Editing a minibinder against kinesin light chain

The binder covered a helical surface on kinesin light chain from Craspedostauros australis, where hydrophobic side chains lie among charged ones. All structures and binding effects described here were computed, and none were measured.

Target sequence, possibly one domain of the protein: MGHDHPRVIATLDNLGYSYSKGKNYQQALSCYREMLTAQISNNNNTFTQECCVTLQKQNYMHIKLRDIDGAIDHTKRALAMLYATANQEQQQQHGSSAFSSASSTTTASTTSSNSNSNPVLETTEQILSDLLLKRIKKQRSKKGCGKGCF

Starting binder, 92 residues: SSEELREALLEIAEFYFENNNRARALSIIQRLMMKYLADDDDDDGYLSESEKNSLKQMFKDARNGGLTKSEFREIIEEFIEFVREIERERKQ

Structure prediction before any mutation:
Amino acid sequence: MGHDHPRVIATLDNLGYSYSKGKNYQQALSCYREMLTAQISNNNNTFTQECCVTLQKQNYMHIKLRDIDGAIDHTKRALAMLYATANQEQQQQHGSSAFSSASSTTTASTTSSNSNSNPVLETTEQILSDLLLKRIKKQRSKKGCGKGCF
Amino acid sequence: SSEELREALLEIAEFYFENNNRARALSIIQRLMMKYLADDDDDDGYLSESEKNSLKQMFKDARNGGLTKSEFREIIEEFIEFVREIERERKQ
Repeated sequence: MGHDHPRVIATLDNLGYSYSKGKNYQQALSCYREMLTAQISNNNNTFTQECCVTLQKQNYMHIKLRDIDGAIDHTKRALAMLYATANQEQQQQHGSSAFSSASSTTTASTTSSNSNSNPVLETTEQILSDLLLKRIKKQRSKKGCGKGCF
Repeated sequence: SSEELREALLEIAEFYFENNNRARALSIIQRLMMKYLADDDDDDGYLSESEKNSLKQMFKDARNGGLTKSEFREIIEEFIEFVREIERERKQ
């Protein structure tokens, strides 16, 4: 099974879609979670653009299950993974001593990793922002029995 | 409401402070505040050029601000007060 990752990924995608159409959102979520795990493993534990697409499918299932906090949590975990990767790249670019010693205060004015846009990172941050905004609107809806219910 | 926004900003700060990545926290906060202010329901969700410039300056100042969790929370309170001022102006 491990050496057939593309086939497993495609099968999980189709199965998740089918479950979603049948309104079996928990089963669809399980498929997309396995799919994301396989995608990350197939990409040397790197969160890629295709992972972002799968994450959004996963988050849609969470929303249908009324578990937006679960979607936010998973998106935060994806960001933690992306940050761990970015930190390693920064360390490699600067060499050892400049980064590890006095340069640890680096104010990383170098921030080259920050200014050199990582599109996967920016997309994932945007996903988090959208989820947080959706949660804010949902909380408005719960409190709003109309404008006069404050 | 601005209270729910405040809670979301504090959540972002906690997450990114634990990951020692204050600059990314400010980036996420900026995106969320811009979307919140632009997505006001039946009010004019449009930010004026003056409001956009003020917000941009606030984020620049925040990037140069203090690094403690308490200092970061104070920055978030400034952002929330800015949002509340805009919401008051939209009500007239």

The binder met the target mainly through its first two helices. Each variant was made from the best design so far, called the template, and compared with it.

Variant 1. The edits were E to L at position 11, I to Y at position 12 and D to Q at position 42. Together they were predicted to weaken binding greatly. In helix 1, E11 had formed salt bridges with target K76 and R135, and I12 had rested against target L132; loop residue D42 had no lasting contact. The variant could not be placed reliably on the target. Leucine cannot form salt bridges, and tyrosine may have crowded L132, but the effects could not be separated.

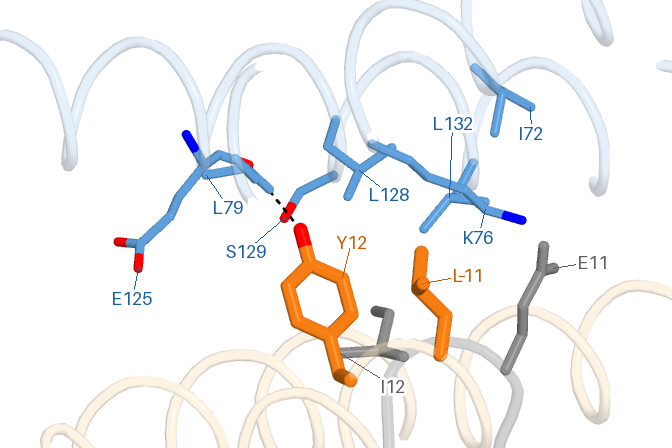
I to Y at position 12 and E to L at position 11 near target K76, L128 and L132, with old side chains gray, new ones orange and target residues blue. Dashes in these pictures mark polar contacts in a single prediction; the discussion ignores those that don't recur across predictions.

Variant 2. Changing E to L at position 4, S to I at position 27 and L to W at position 32 made predicted affinity much lower. E4, in helix 1, had lain against target I136 and Q139 and paired with K143. In helix 2, L32 had nestled against target L132 and L133, while S27 made no regular contact. No dependable pose emerged. Tryptophan may have been too bulky for a site that held leucine, though the other edits could also have been responsible.

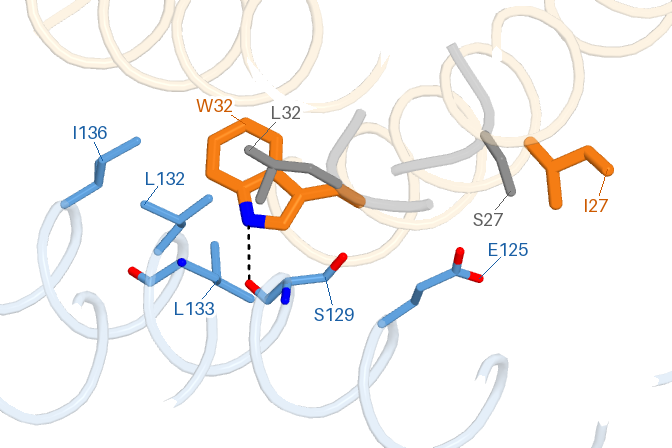
L to W at position 32 and S to I at position 27, with target E125, L132, L133 and I136.

Variant 3. A single edit, D to Y at loop position 40, was predicted to weaken binding sharply. The aspartate had no stable contact with the target, and the tyrosine variant's placement was uncertain, so the contacts offered no explanation. The starting design remained the template.

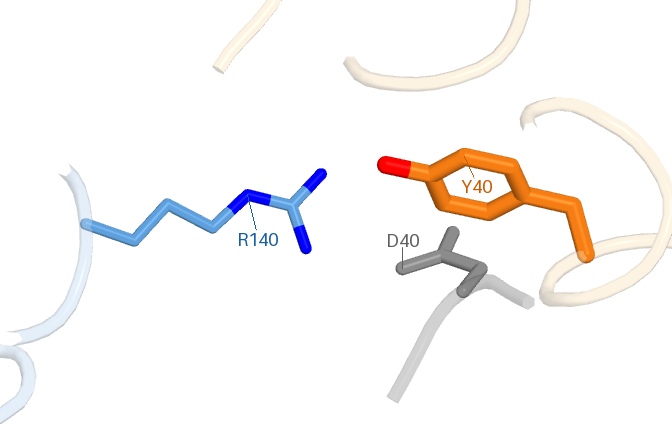
D to Y at position 40 near target R140, with the variant laid onto the earlier design's pose.

Variant 4. This variant combined E to S at position 4, D to R at position 43 and R to E at position 84, and its predicted affinity was higher. S4 gave up the glutamate's salt bridge to target K143, but stayed against I136 and formed a hydrogen bond with Q139. A short polar side chain seemed compatible with this edge of the site. Positions 43, in a loop, and 84, in helix 4, had no persistent target contact before or after, although their charge reversals could have acted indirectly. No edit could be credited alone, and all three entered the template.

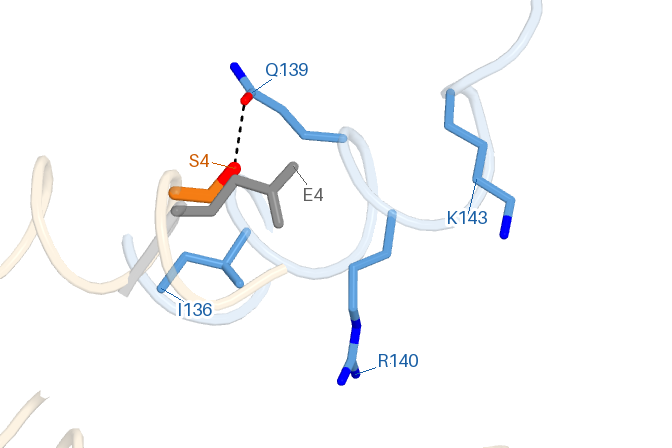
E to S at position 4, with target I136, Q139, R140 and K143.

Variant 5. The edits N to E at position 21, K to N at position 35 and Y to I at position 36 brought a large fall in predicted affinity. Loop residue N21 had only grazed target Y83. In helix 2, K35 had paired with target D130, and Y36 had covered L133 and I136. The new complex was too uncertain to interpret. Losing a positive charge and an aromatic ring side by side plausibly loosened this helix's hold, though the glutamate could have contributed.

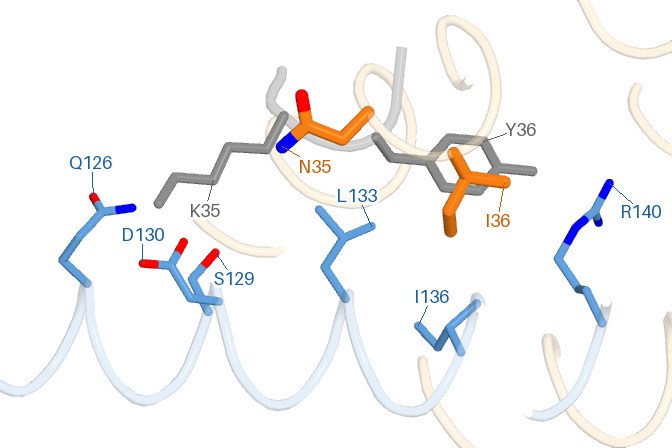
Y to I at position 36 and K to N at position 35, with target D130, L133, I136 and R140.

Variant 6. With S to P at loop position 48, binding was predicted to be much weaker. Neither residue engaged the target, but binder L32 lost contact with target I136. Proline restricts the backbone and lacks an amide hydrogen, so it may have disturbed the loop and shifted helix 2. The contacts alone did not account for so large an effect.

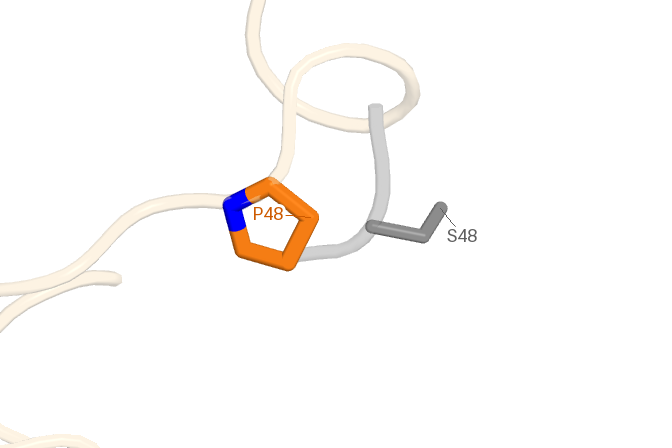
S to P at position 48, with no target residue close enough to be drawn.

Variant 7. The edit N to A at loop position 21 was predicted to strengthen binding. Where asparagine had only brushed target Y83, alanine settled against it. Elsewhere, binder Y16 gained a hydrogen bond to target E125, and binder R24 a salt bridge to target E122. A methyl group can sit beside an aromatic ring without the cost of stripping water from an amide, which may have allowed a closer fit. A21 was carried into the template.

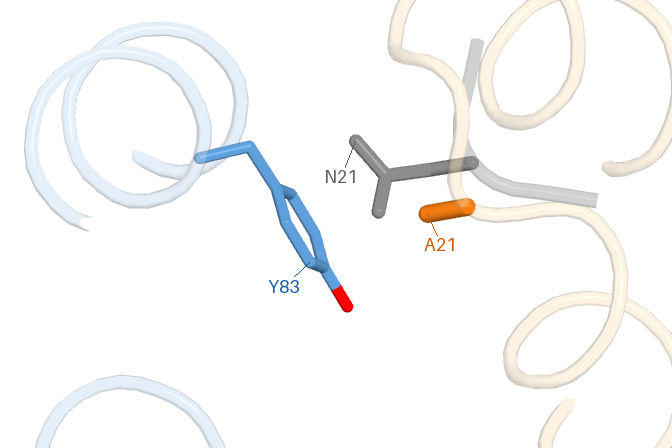
N to A at position 21, with target Y83.

Variant 8. Changing E to W at position 11, in helix 1, gave higher predicted affinity. The salt bridges to target K76 and R135 disappeared, and the indole ring instead lay against K76 and L128. Neighbouring contacts shifted: binder A8 moved from target I136 to L132, F15 exchanged target K76 for Y83, and Y16 reached target L79, while R24 lost its pairing with target E122. Lysine has a long hydrocarbon stem, so K76 and L128 together offered a nonpolar surface. Covering it apparently outweighed the lost charge pairs, and this variant became the template.

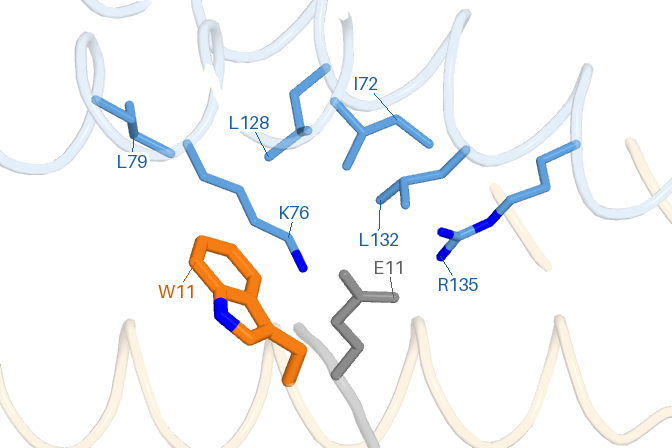
E to W at position 11, with target K76, L79, L128 and R135.

Variant 9. Replacing F with L at position 15, in helix 1, made predicted affinity far lower. The phenylalanine had spanned target L79, A80 and Y83, and the leucine variant found no reliable position on the target. Leucine is also hydrophobic, but it is smaller and lacks a flat ring, so it probably could not cover the same patch.

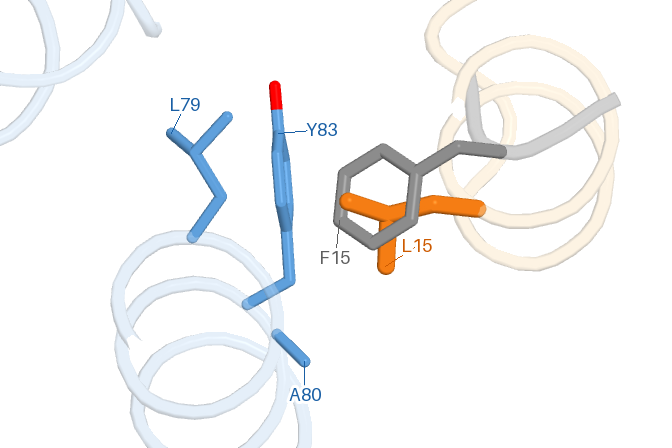
F to L at position 15, with target L79, A80 and Y83.

Variant 10. The edit E to I at position 78, in helix 4, was predicted to weaken binding. Neither side chain had a sustained target contact, yet binder Y16 drew away from target L79. The effect was presumably indirect, and its cause was unclear.

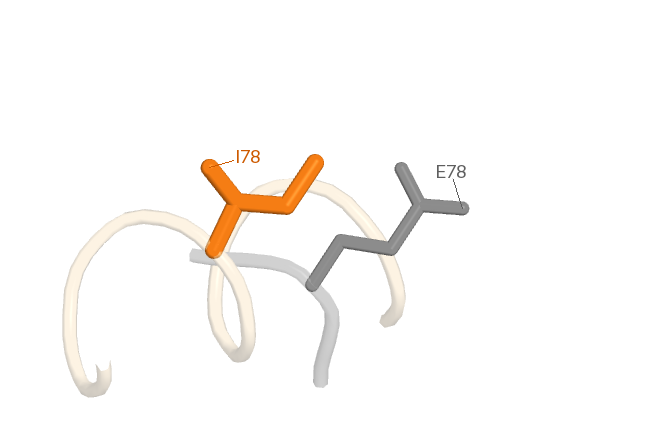
E to I at position 78, with no target residue close enough to be drawn.

Variant 11. The edit D to Y at position 40, now made on the later template, left predicted affinity about the same. Both side chains only skimmed target R140, and neighbouring binder D39 gained a salt bridge with that arginine. The template was kept. The contrast with variant 3 suggested that this edit's effect depended on the rest of the binder, perhaps because the later interface better tolerated a change in the loop.

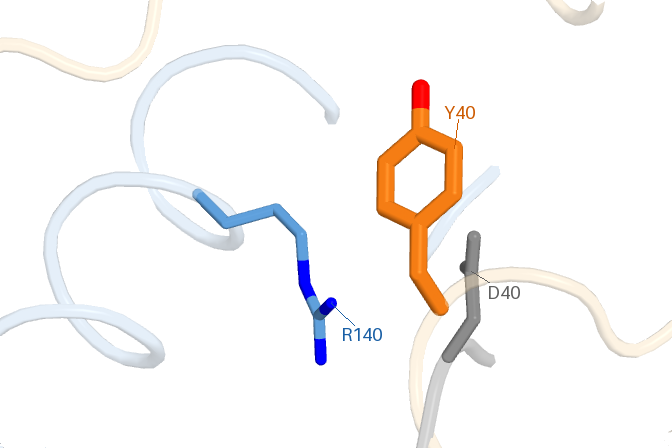
D to Y at position 40, with target R140.

Variant 12. Three edits, W to E at position 11, K to L at position 35 and S to E at position 50, together lowered predicted affinity. E11 recovered its salt bridges to target K76 and R135 but gave up the ring's contact with L128. K35 had leaned on target L133, whereas L35 made only glancing contact there; position 50, in helix 3, stayed off the interface. Binder F15 and R24 gained contacts, but A8 left target L132, and Y16 left L79 and E125. This partly reversed the shifts of variant 8, consistent with a role for tryptophan, although the other edits may have shared in the loss.

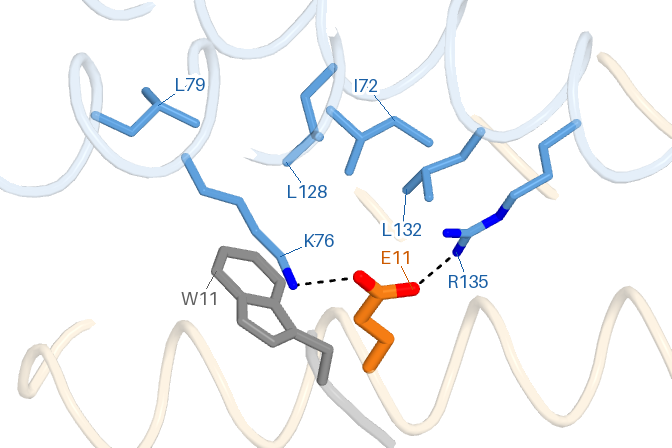
W to E at position 11, with target K76, L79, L128 and R135.

Variant 13. Changing F to I at position 15 was predicted to weaken binding severely. With the ring that had covered target L79, A80 and Y83 removed, no trustworthy pose remained. Isoleucine and leucine branch differently yet fared alike, which suggested that the size or flatness of phenylalanine mattered beyond its hydrophobicity.

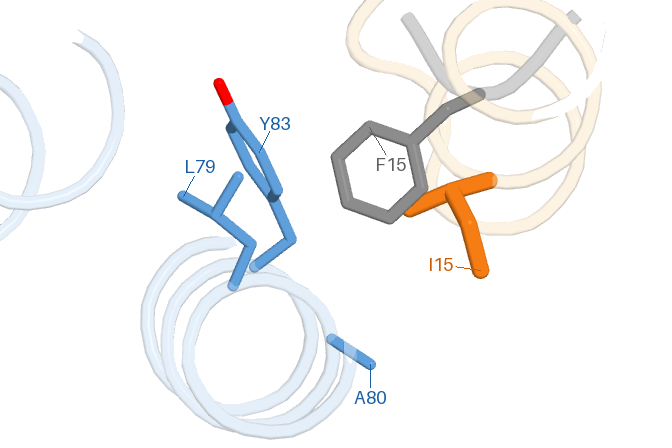
F to I at position 15, with target L79, A80 and Y83.

Variant 14. The edits were S to W at position 1, F to I at position 15 and K to L at position 91, and predicted affinity was much lower. S1, at the start of the chain, had been at the fringe of target K143. K91, in helix 4, had sat near that same lysine, so leucine removed a possible repulsion. The binder nevertheless had no well-defined placement. The isoleucine alone had produced such a drop in variant 13, and the added edits did not offset it.

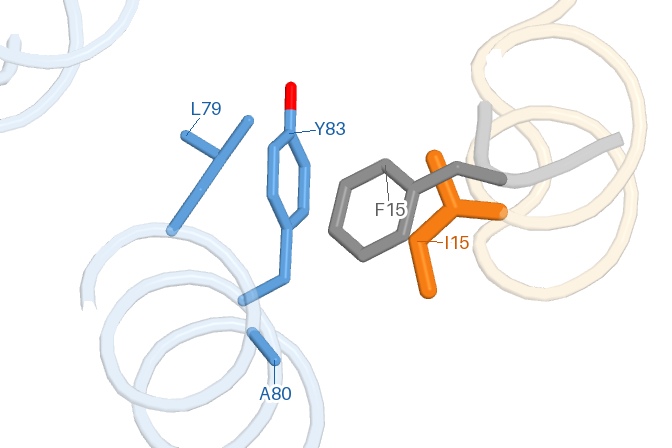
F to I at position 15 near target L79, A80 and Y83, with the variant laid onto the earlier design's pose.

Variant 15. With W to S at position 11, predicted affinity fell steeply. Serine formed a hydrogen bond with target K76 but did not replace the ring's packing against K76 and L128. As in variant 12, binder A8 lost target L132 and Y16 lost L79 and E125, despite new contacts from F15, R24 and L32. Serine offered neither tryptophan's broad surface nor glutamate's charge, which probably explained its poor showing.

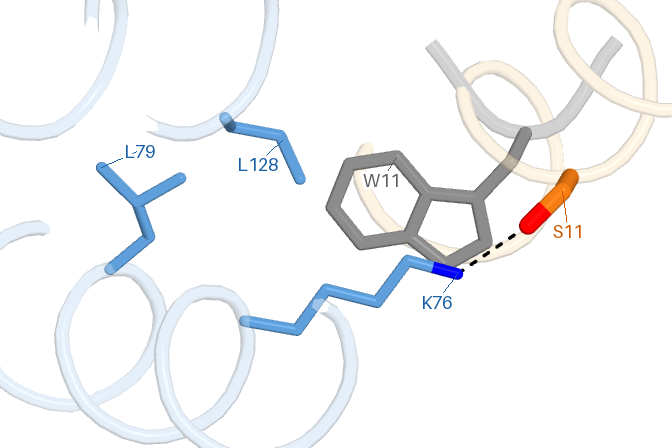
W to S at position 11, with target K76, L79 and L128.

Variant 16. The edit E to D at position 3, in helix 1, was predicted to weaken binding. The shorter side chain lost a marginal contact with target Q139. Binder S4 left target I136 and Q139 for hydrogen bonds with D69 and R135, the S1 backbone also bonded to R135, and A8 lost target L132. Aspartate favors helices less than glutamate does, so the start of the helix may have rearranged, trading packing for polar contacts.

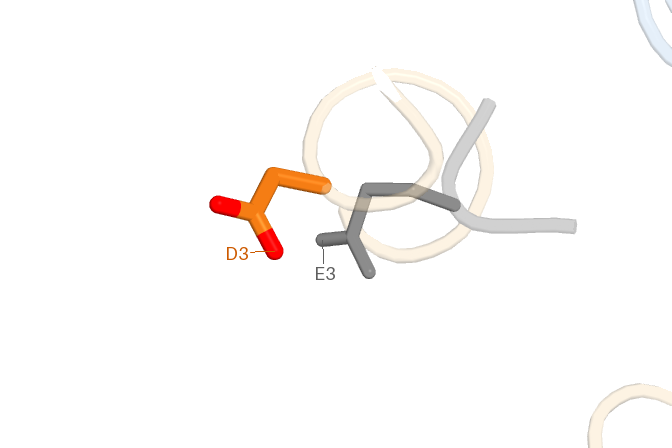
E to D at position 3, with the old binder laid onto the new pose and no target residue close enough to be drawn.

The best design overall was variant 8, which carried S4, W11, A21, R43 and E84. Its predicted affinity was far higher than that of the starting binder, and its interface was modelled with confidence.

Final sequence: SSESLREALLWIAEFYFENNARARALSIIQRLMMKYLADDDDRDGYLSESEKNSLKQMFKDARNGGLTKSEFREIIEEFIEFVEEIERERKQ

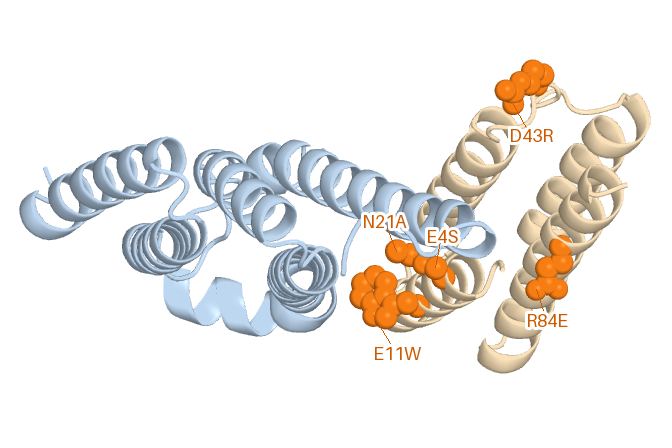
The whole final complex, with the target pale blue, the binder pale orange and side chains that differ from the start as orange spheres.

For this target, the predictions favored aromatic side chains on binder helix 1: tryptophan at position 11 against target K76 and L128, and phenylalanine at position 15 across L79, A80 and Y83. A small nonpolar residue at position 21 also suited target Y83. Binder L5, A8, I12, L32 and Y36 covered the hydrophobic strip of target L132, L133 and I136, although none was tested alone. Around these, binder E7, R24 and D39 paired with target R135, E125 and K137, respectively, while S4 sat beside target Q139 and Y16 formed a hydrogen bond with E125.

The predictions disfavored leucine or isoleucine at position 15, serine at 11 and aspartate at 3, as well as proline at 48 and isoleucine at 78, both away from the interface. Combined edits gave weaker grounds for avoiding larger rings at 12 and 32 or replacing K35 and Y36. Overall, the models favored close coverage of the target's nonpolar patches, even where that cost salt bridges.